The target is the small ribosomal subunit protein uS15c of flowering plants (Mesangiospermae), or possibly one domain of it. The site is a stretch of two helical segments joined by a short, basic loop, and the binder is an antibody Fv.

Target sequence: MQYFHPDNMSSAEKMKIELAKVREEFKMSESDCGSARVQVAQLTTKIKHLSSVLHKKDKHSRKGLIAMVQRRKKLLKYMRRTDWDSYCLSLSKLGLRDNPDYKF

Starting design: VH: EVQLVQSGAEVKKPGESLKISCKGSGYTFTDYDIGWVRQMPGKGLEWMGDIMTKIGVPTYSEKFKVQVTISADKSISTAYLQWSSLKASDTAMYYCARGGPDDEGDDGTTYLYWGQGTLVTVSS VL: DIVMTQTPLSLSVTPGQPASISCRSSQSLLDSNGNNYLHWYLQKPGQSPQLLIYKASNRYSGVPDRFSGSGSGTDFTLKISRVEAEDVGVYYCSQSTSRLDTFGQGTKVEIK

This is the structural model for those sequences.
């Protein structure tokens, strides 16, 4: 077997559970389904997973990883500008660092 | 022409921090990964990890993932290898090399271009 | 991590004679397209490593045709048909089939 790929059924179920847990931790209210901080948290979870299993020659997955990181960056820039408390919470809880590029 | 130029030799004491650099030129820096390879005196090559320079995402060998930090600053086309607290066992030559996904006849899975190496000596 | 094992670790060769280096991986390096992600590097004394052979059998540009690579899956061989003085150094196999690369221990080739 040339590629290592976790059990797809188990991996997909684990990801759904993880994303649900992250949504519950980061939601701002019971009705919050898609706030910036929930999205950043879910993207961070997906980024960590994809980074851990990414095969060097998988160009499709590399593009997906790049897109998720870039989308997270946009959301972090938005939160830094509009909701400082959520921004700081996200950095602290997700192990992310402040970036000078986010000042805009 | 593609070049990888590393920072100069370092002489340090145990417990000190260190950040060495690898500057790429002659190509689009964010199109390729940068890998780091350790060679202890008289020993072989050991892959430490690499970084996807476009997005700043590093990957580490299990042996090195708690010992070093790999980073990059794409605005100055530079990758870094750093230690928060050096040990005598970190004494080695450190090479950076350009890997990457996307081009050439080799499919970007080899290290074709290498830096000149940075000798790090850690002694009391 | 995929373990790469080279034999021999040291080789002393009379000039003009052939040399052969083996590399064995703990897992198959063959992908679904038939490519083996096994590469050979030479590190000459005092120099950075340089690529010789990529994907098991492809000579990199400018590498003399006395160097050849063969093998598939888990067992690979680098051959030098006639060793020259400039071939002295340490030869490494490496794999790049996953996110994590690994090198073999190296094989030191000397002229006796």
């Amino acid at each position: 077997m040339q590629y290592f790929h976790p059990d797809n059924m188990s991996s997909a179920e684990k990801m759904k559970i993880e994303l649900a847990k992250v949504r519950e931790e980061f939601k701002m209210s019971e009705s919050d389904c898609g706030s910036a901080r929930v999205q950043v948290a879910q993207l961070t979870t997906k980024i960590k997973h994809l980074s851990s299993v990414l095969h060097k020659k998988d160009k499709h997955s590399r593009k997906g990883l790049i897109a998720m990181v870039q989308r997270r960056k946009k959301l972090l820039k938005y939160m830094r500008r509009t909701d400082w408390d959520s921004y700081c919470l996200s950095l602290s809880k997700l192990g992310l660092r402040d970036n000078p590029d986010y000042k805009f | 022409e593609v070049q990888l130029v590393q920072s100069g030799a370092e002489v340090k004491k145990p417990g000190e921090s260190l950040k060495i650099s690898c500057k790429g030129s002659g190509y689009t820096f964010t199109d390729y990964d940068i890998g780091w390879v350790r060679q202890m005196p008289g020993k072989g090559l050991e892959w430490m990890g690499d970084i996807m320079t476009k997005i700043g995402v590093p990957t580490y060998s299990e042996k090195f993932k708690v010992q070093v930090t790999i980073s990059a600053d794409k605005s100055i086309s530079t990758a870094y290898l750093q230690w928060s607290s050096l040990k005598a066992s970190d004494t080695a030559m450190y090479y950076c090399a350009r890997g990457g996904p996307d081009d050439e006849g080799d499919d970007g899975t080899t290290y074709l271009y290498w830096g000149q190496g940075t000798l790090v000596t850690v002694s009391s | 991590d995929i373990v790469m094992t080279q034999t021999p670790l040291s080789l002393s060769v009379t000039p003009g004679q052939p040399a052969s280096i083996s590399c064995r991986s703990s897992q198959s390096l063959l992908d679904s397209n038939g490519n083996n992600y096994l590469h050979w590097y030479l590190q000459k004394p005092g120099q950075s490593p340089q690529l010789l052979i990529y994907k098991a059998s492809n000579r990199y540009s400018g590498v003399p045709d006395r160097f050849s690579g063969s093998g598939s899956g888990t067992d690979f061989t680098l051959k030098i048909s006639r060793v020259e003085a400039e071939d002295v150094g340490v030869y490494y196999c490496s794999q790049s089939t996953s996110r994590l690369d690994t090198f073999g221990q190296g094989t030191k080739v000397e002229i006796k």

Binder residues carry the prefix HC (heavy chain) or LC (light chain) and are numbered sequentially along each chain. All structures and binding outcomes described here are computational predictions, and none has been measured.

In the starting design, HC Met52, Lys54 and Ile55 of CDR-H2 cover the target helix bearing Arg62, Leu65, Ile66 and Val69, while the light chain meets target loop residues His55, Lys56 and Lys57. Each variant is made from and compared with the working design, the best one so far, which is replaced only when a variant scores above it.

## Variant 1

In HC p.Ile55Phe + LC p.Ser98Leu, the original isoleucine rests against target Leu65, Ile66 and Val69, and the CDR-L3 serine grazes target His55 and Lys56. The variant scores far below the starting design. It has no reliably predicted pose, so its contacts are unknown. Either larger side chain may crowd the interface, but their effects cannot be separated.

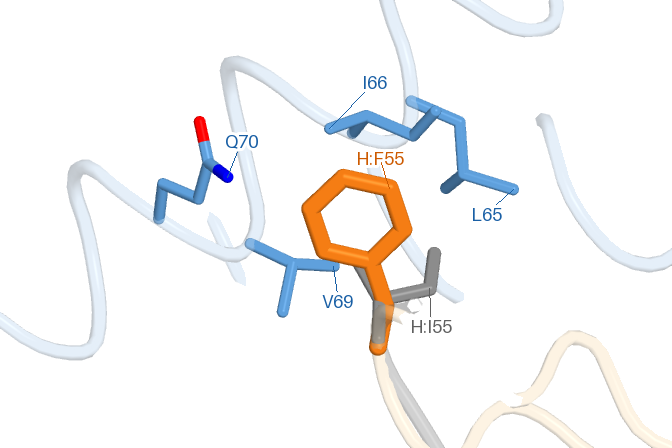
HC p.Ile55Phe is laid onto the earlier pose beside target Leu65, Ile66, Val69 and Gln70, with the old side chain gray, the new one orange and target residues blue. Throughout, dashed lines are the polar contacts of just the one model drawn; the text follows the consensus of the predictions, so the two can differ.

## Variant 2

LC p.Leu29Arg + LC p.Ser32Asn alters two CDR-L1 residues that have no stable target contact. The pair scores level with the working design. Neither new side chain engages the target, which probably accounts for the tolerance. Elsewhere, LC Arg99 comes to lie against target Leu54.

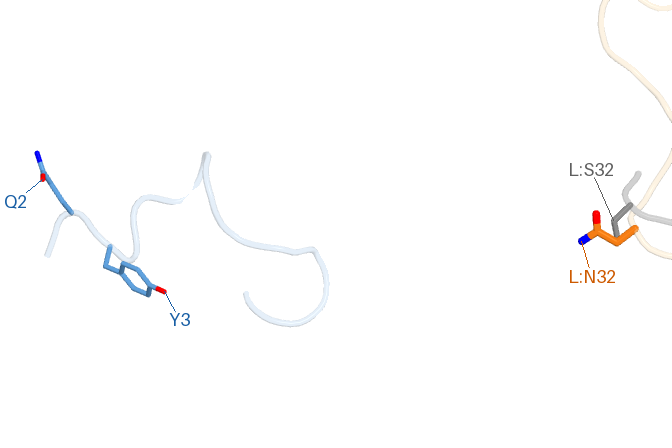
LC p.Ser32Asn is shown with target Gln2 and Tyr3.

## Variant 3

HC p.Gly108Tyr puts an aromatic ring on a CDR-H3 glycine that makes no consistent contact. The outcome is essentially unchanged. The tyrosine also finds no partner, suggesting that this pose has room for the ring but no use for it. LC Arg99 again meets target Leu54.

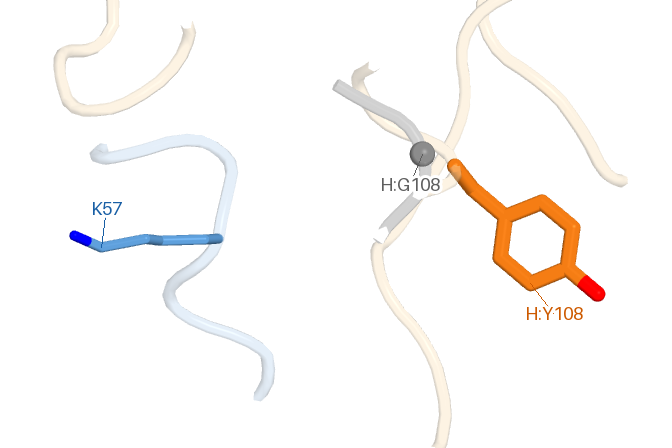
HC p.Gly108Tyr is shown with target Lys57.

## Variant 4

HC p.Gly108Asn + LC p.Tyr37Leu changes the same glycine and a CDR-L1 tyrosine that lies against target Lys57. This variant scores on a par with the working design. The asparagine stays unengaged, the leucine keeps the Lys57 contact, and LC Arg99 reaches target Leu54. A nonpolar surface may be all that the lysine's aliphatic stem requires here.

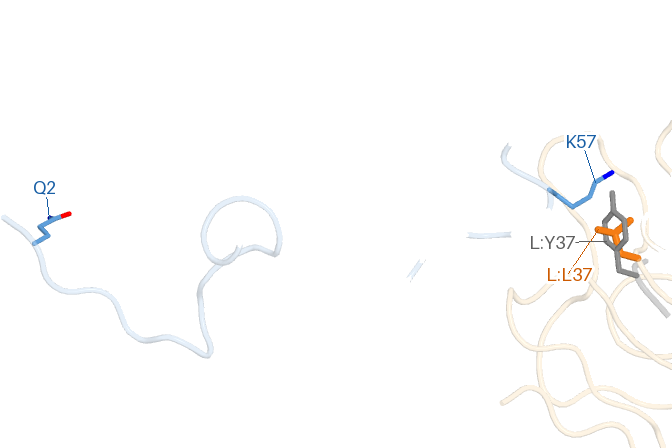
LC p.Tyr37Leu is shown with target Gln2 and Lys57.

## Variant 5

LC p.Asn33Asp adds a negative charge at a CDR-L1 position without lasting target contact. It scores above the working design and is carried forward. The aspartate makes no steady contact either. LC Arg99 gains its contact with target Leu54, but it does so in the neutral variants too, so the contacts do not explain the improvement. Longer-range attraction to the basic site is one possibility.

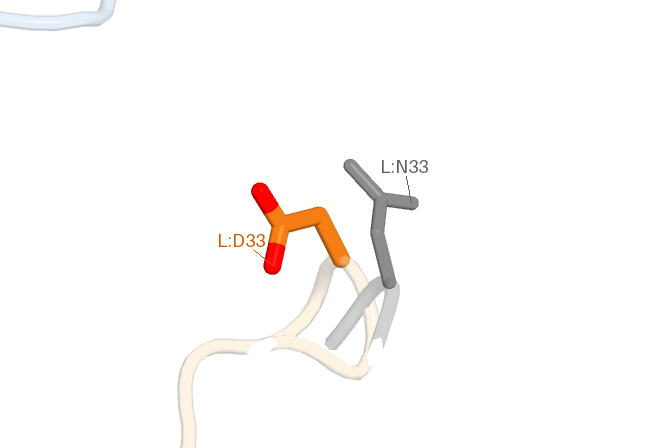
LC p.Asn33Asp is shown with no target residue near enough to draw.

## Variant 6

HC p.Tyr111Ile replaces a CDR-H3 tyrosine that, in the new working design, hydrogen bonds to target Lys56. The mutation scores below that design. Isoleucine has no polar side-chain group and loses touch with the target, although HC Thr109 now leans on Lys56. That packing apparently does not make up for the hydrogen bond.

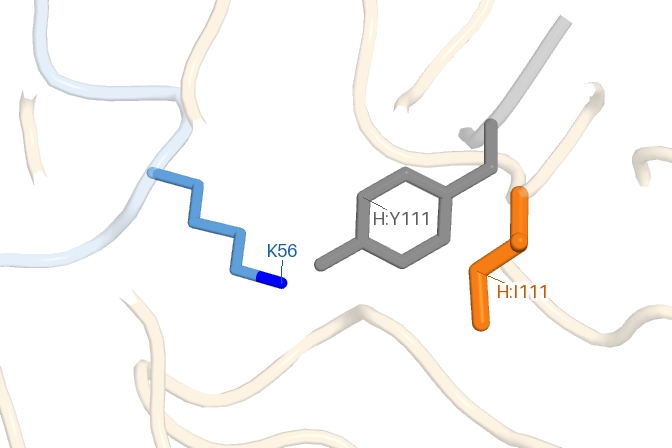
HC p.Tyr111Ile is shown with target Lys56.

## Variant 7

LC p.Arg99Gln shortens and neutralizes the CDR-L3 arginine that rests on target Leu54. Glutamine scores below arginine. It keeps the Leu54 contact and hydrogen bonds to the backbone of target Ser51, but a salt bridge between HC Asp102 and target Lys59 disappears. That loss, or the loss of arginine's reach and charge, may outweigh the new bond.

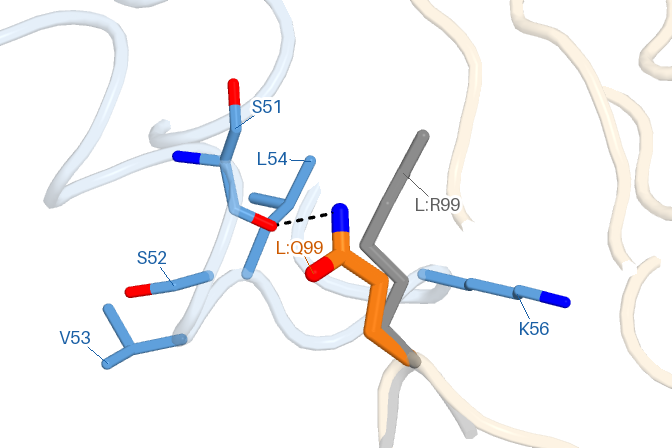
LC p.Arg99Gln is shown with target Ser51, Ser52, Val53, Leu54 and Lys56.

## Variant 8

LC p.Asp31Ser removes a CDR-L1 carboxylate that has no steady partner on the target. The variant scores about even with the working design. The serine brushes target Lys57, and the bridge from HC Asp102 to target Lys59 is again lost. That bridge thus seems dispensable, making it a less likely explanation for variant 7.

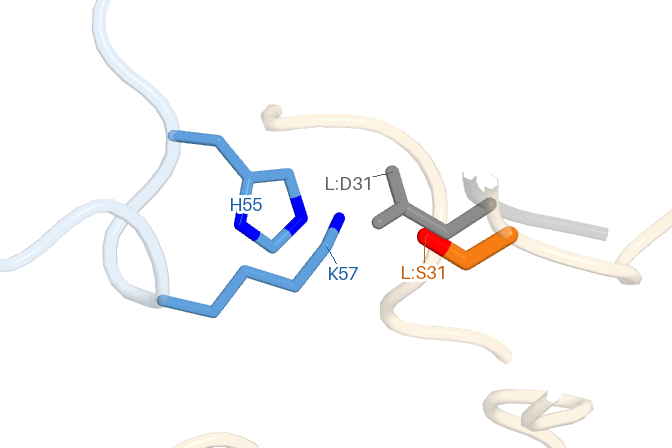
LC p.Asp31Ser is shown with target His55 and Lys57.

## Variant 9

HC p.Asp50Ser replaces a CDR-H2 aspartate that forms a salt bridge with target Lys56. No appreciable change results. The serine does not engage the target, and HC Thr109 loses its contact with target Lys57. The salt bridge may contribute little overall, as can happen when pairing two charges barely repays the cost of stripping away their water.

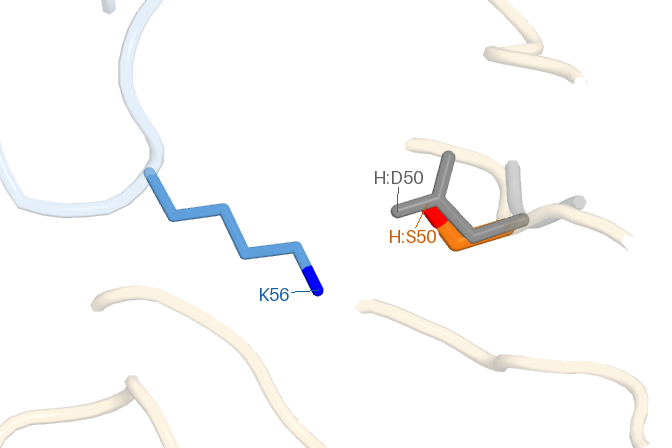
HC p.Asp50Ser is shown with target Lys56.

## Variant 10

HC p.Asp33Gly + LC p.Arg99His changes a CDR-H1 aspartate paired with target Arg62 and the arginine beside target Leu54. The combination scores far below the working design, and no dependable complex is predicted. Glycine cannot form the salt bridge and histidine lacks arginine's reach, so either or both could be responsible.

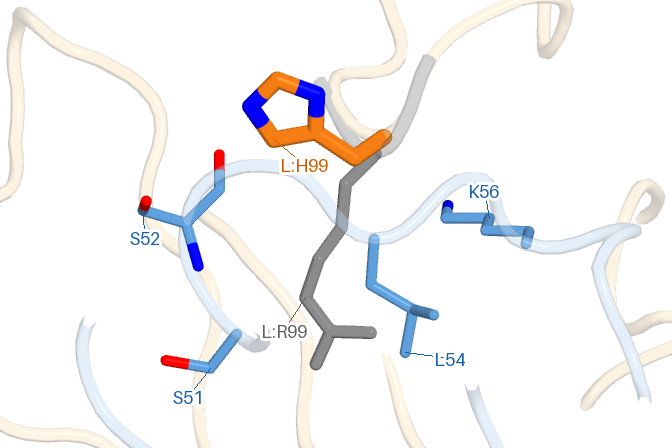
LC p.Arg99His is shown with target Ser51, Ser52, Leu54 and Lys56.

## Variant 11

LC p.Arg99Ser exchanges the arginine against target Leu54 for a small polar residue. The result scores below the working design. Serine still touches Leu54, makes a main-chain hydrogen bond with it, and also bonds to the backbone of target Ser52. As with glutamine, new hydrogen bonds seem not to compensate for losing a long, positive side chain.

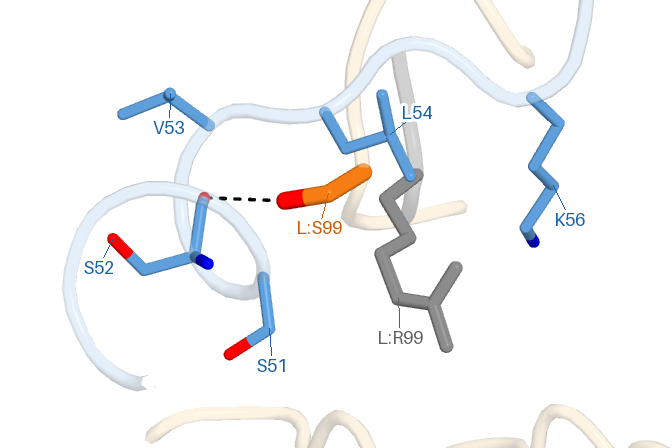
LC p.Arg99Ser is shown with target Ser51, Ser52, Val53, Leu54 and Lys56.

## Variant 12

LC p.Arg99Tyr places an aromatic ring where arginine meets target Leu54. Tyrosine scores far below the working design, and the binder cannot be placed with confidence. Size alone is evidently insufficient. A flexible, positive side chain may suit the exposed carbonyls at the end of this target helix better than a rigid ring or a short, neutral group.

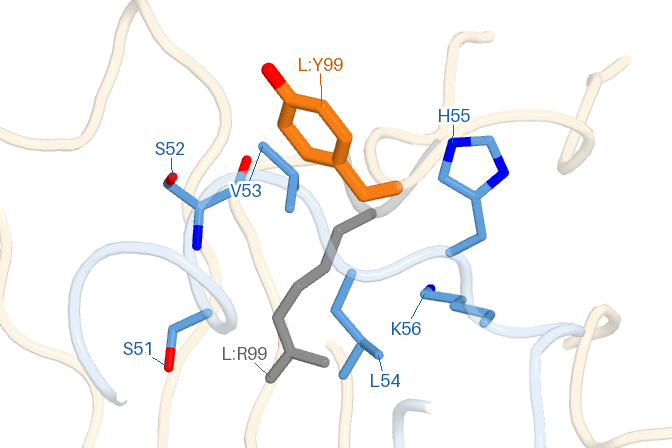
LC p.Arg99Tyr is shown with target residues Ser51 through Lys56.

## Variant 13

HC p.Pro101Asp + LC p.Asp101Pro replaces a CDR-H3 proline lying against target Arg62 and a CDR-L3 aspartate bridged to target Lys56. The variant scores above the working design, and both mutations are kept. Neither new residue makes a stable contact, and the bridge from HC Asp102 to target Lys59 is lost, so these changes in contact leave the gain unexplained. Because proline restricts the backbone, the two loops may settle differently, but neither mutation can be credited alone.

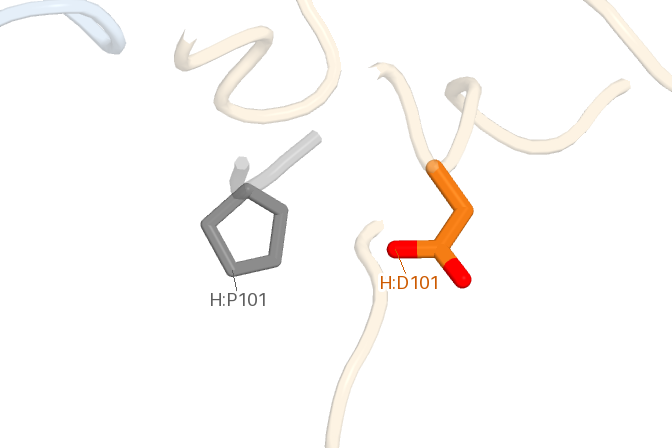
HC p.Pro101Asp is shown with the old binder laid onto the new pose and no target residue near enough to draw.

## Variant 14

HC p.Gly108Thr + LC p.Asp31Thr revisits two positions: the glycine now grazes target Lys56, and the aspartate now forms a salt bridge with target Lys57. Together the mutations score far below the working design. HC Thr108 presses against Lys56, while LC Thr31 has no steady contact. HC Asp102 gains a salt bridge to target Arg62, and the HC Asp103 backbone bonds to target Lys59. However, HC Met52 leaves target Leu65, and the LC Ser98 backbone loses its bond to target His55.

These scattered changes suggest a shifted pose, caused by the lost charge, the added bulk or both. Both positions accept mutations in earlier variants, where they are not yet engaged, so their tolerance probably depends on the surrounding design.

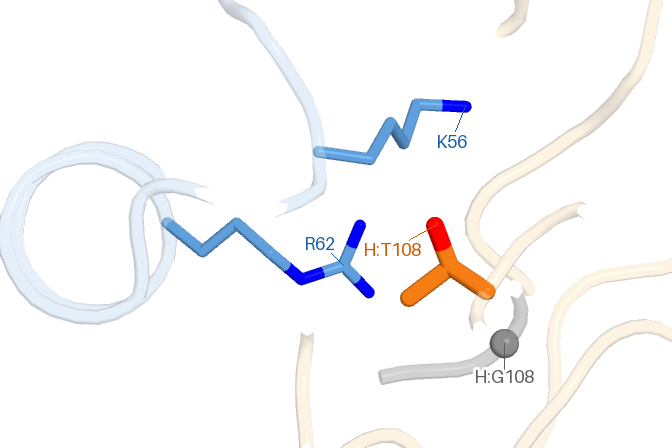
HC p.Gly108Thr is shown with target Lys56 and Arg62.

## Variant 15

HC p.Asp50Tyr + HC p.Asp101Ser replaces two aspartates, the first paired with target Lys56 and the second without a stable contact. This variant scores above the working design and takes its place. The tyrosine lies against Lys56, the serine remains unengaged, and the HC Gly108 backbone gains a hydrogen bond to Lys56. Since serine at HC position 50 is neutral in variant 9, ring packing along the lysine is a likelier benefit than simple removal of that charge, although HC Ser101 may also contribute.

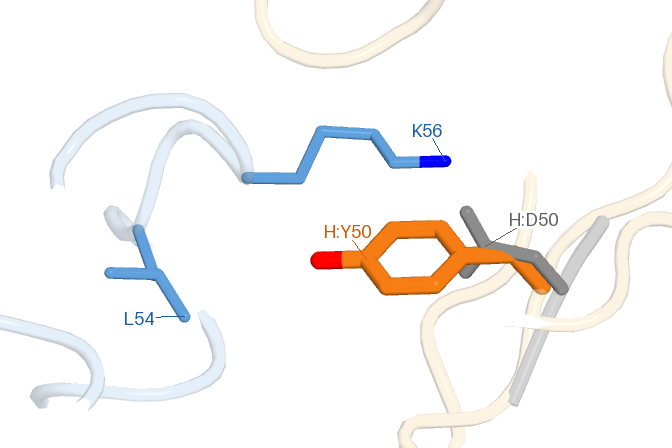
HC p.Asp50Tyr is shown with target Leu54 and Lys56.

## Variant 16

HC p.Val57Ser + LC p.Ser96Asn changes a CDR-H2 valine in light contact with target Ser51 and Val69, and a CDR-L3 serine whose backbone bonds to target His55. The pair scores far below the working design and yields no trustworthy pose. Asparagine might distort CDR-L3, or serine might weaken the edge of the nonpolar patch, but neither mutation is tested alone.

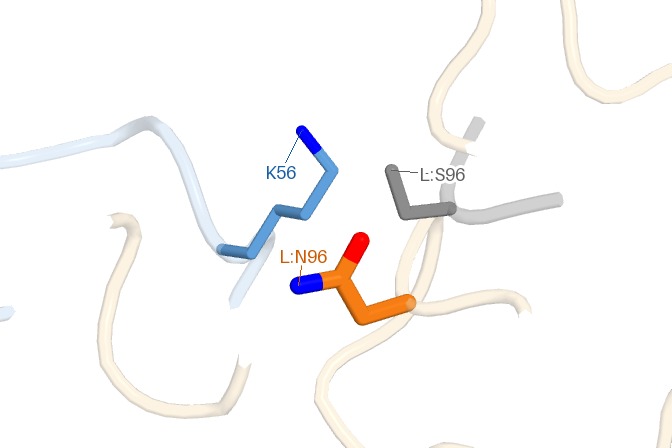
LC p.Ser96Asn is shown with target Lys56.

## The design and its site

The best design overall is variant 15, which differs from the start by HC p.Asp50Tyr + HC p.Pro101Ser + LC p.Asn33Asp + LC p.Asp101Pro. It scores far above the starting design, and its interface is predicted with moderate confidence.

Final design: VH: EVQLVQSGAEVKKPGESLKISCKGSGYTFTDYDIGWVRQMPGKGLEWMGYIMTKIGVPTYSEKFKVQVTISADKSISTAYLQWSSLKASDTAMYYCARGGSDDEGDDGTTYLYWGQGTLVTVSS VL: DIVMTQTPLSLSVTPGQPASISCRSSQSLLDSDGNNYLHWYLQKPGQSPQLLIYKASNRYSGVPDRFSGSGSGTDFTLKISRVEAEDVGVYYCSQSTSRLPTFGQGTKVEIK

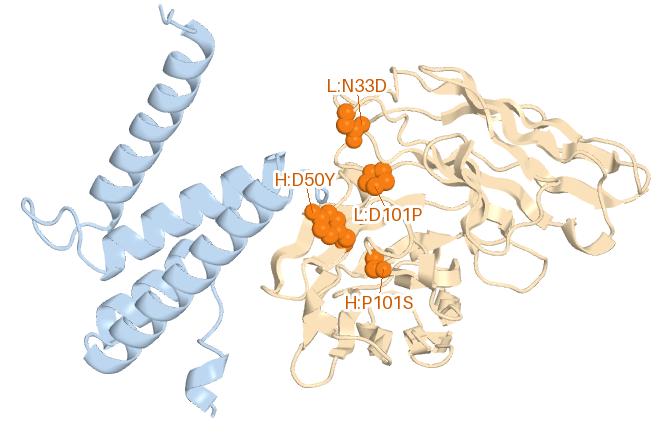
The whole final complex is shown with the target pale blue, the binder pale orange and side chains that differ from the start as orange spheres.

The predictions favor a binder that surrounds the target's basic residues with both carboxylates and packing surfaces. HC Asp33 forms salt bridges with target Lys56 and Arg62, and Lys56 also meets the HC Tyr50 ring and the HC Gly108 backbone. Target Lys57 pairs with LC Asp31 and lies against HC Thr109 and LC Tyr37, where leucine also appears acceptable. Not every acid is needed, since the best design does without those at HC position 50 and LC position 101, yet aspartate at LC position 33 is favored without direct contact.

On the helix bearing target Leu65, Ile66 and Val69, the favored design keeps the aliphatic surfaces of HC Met52, Lys54 and Ile55. In CDR-L3, the backbones of LC Ser96, Thr97 and Ser98 bond to target His55. LC Arg99 bonds to the backbones of target Ser51, Ser52 and Leu54, and this long, positive side chain is preferred to every replacement tried.

The predictions argue most directly against replacing LC Arg99 or exchanging HC Tyr111 for an aliphatic residue. With less certainty, because the mutations come in pairs, they also disfavor larger side chains at HC position 55 and LC positions 96 and 98, a small polar residue at HC position 57, and loss of HC Asp33. The same caution applies to changing LC Asp31 or HC Gly108 once they engage the target's lysines.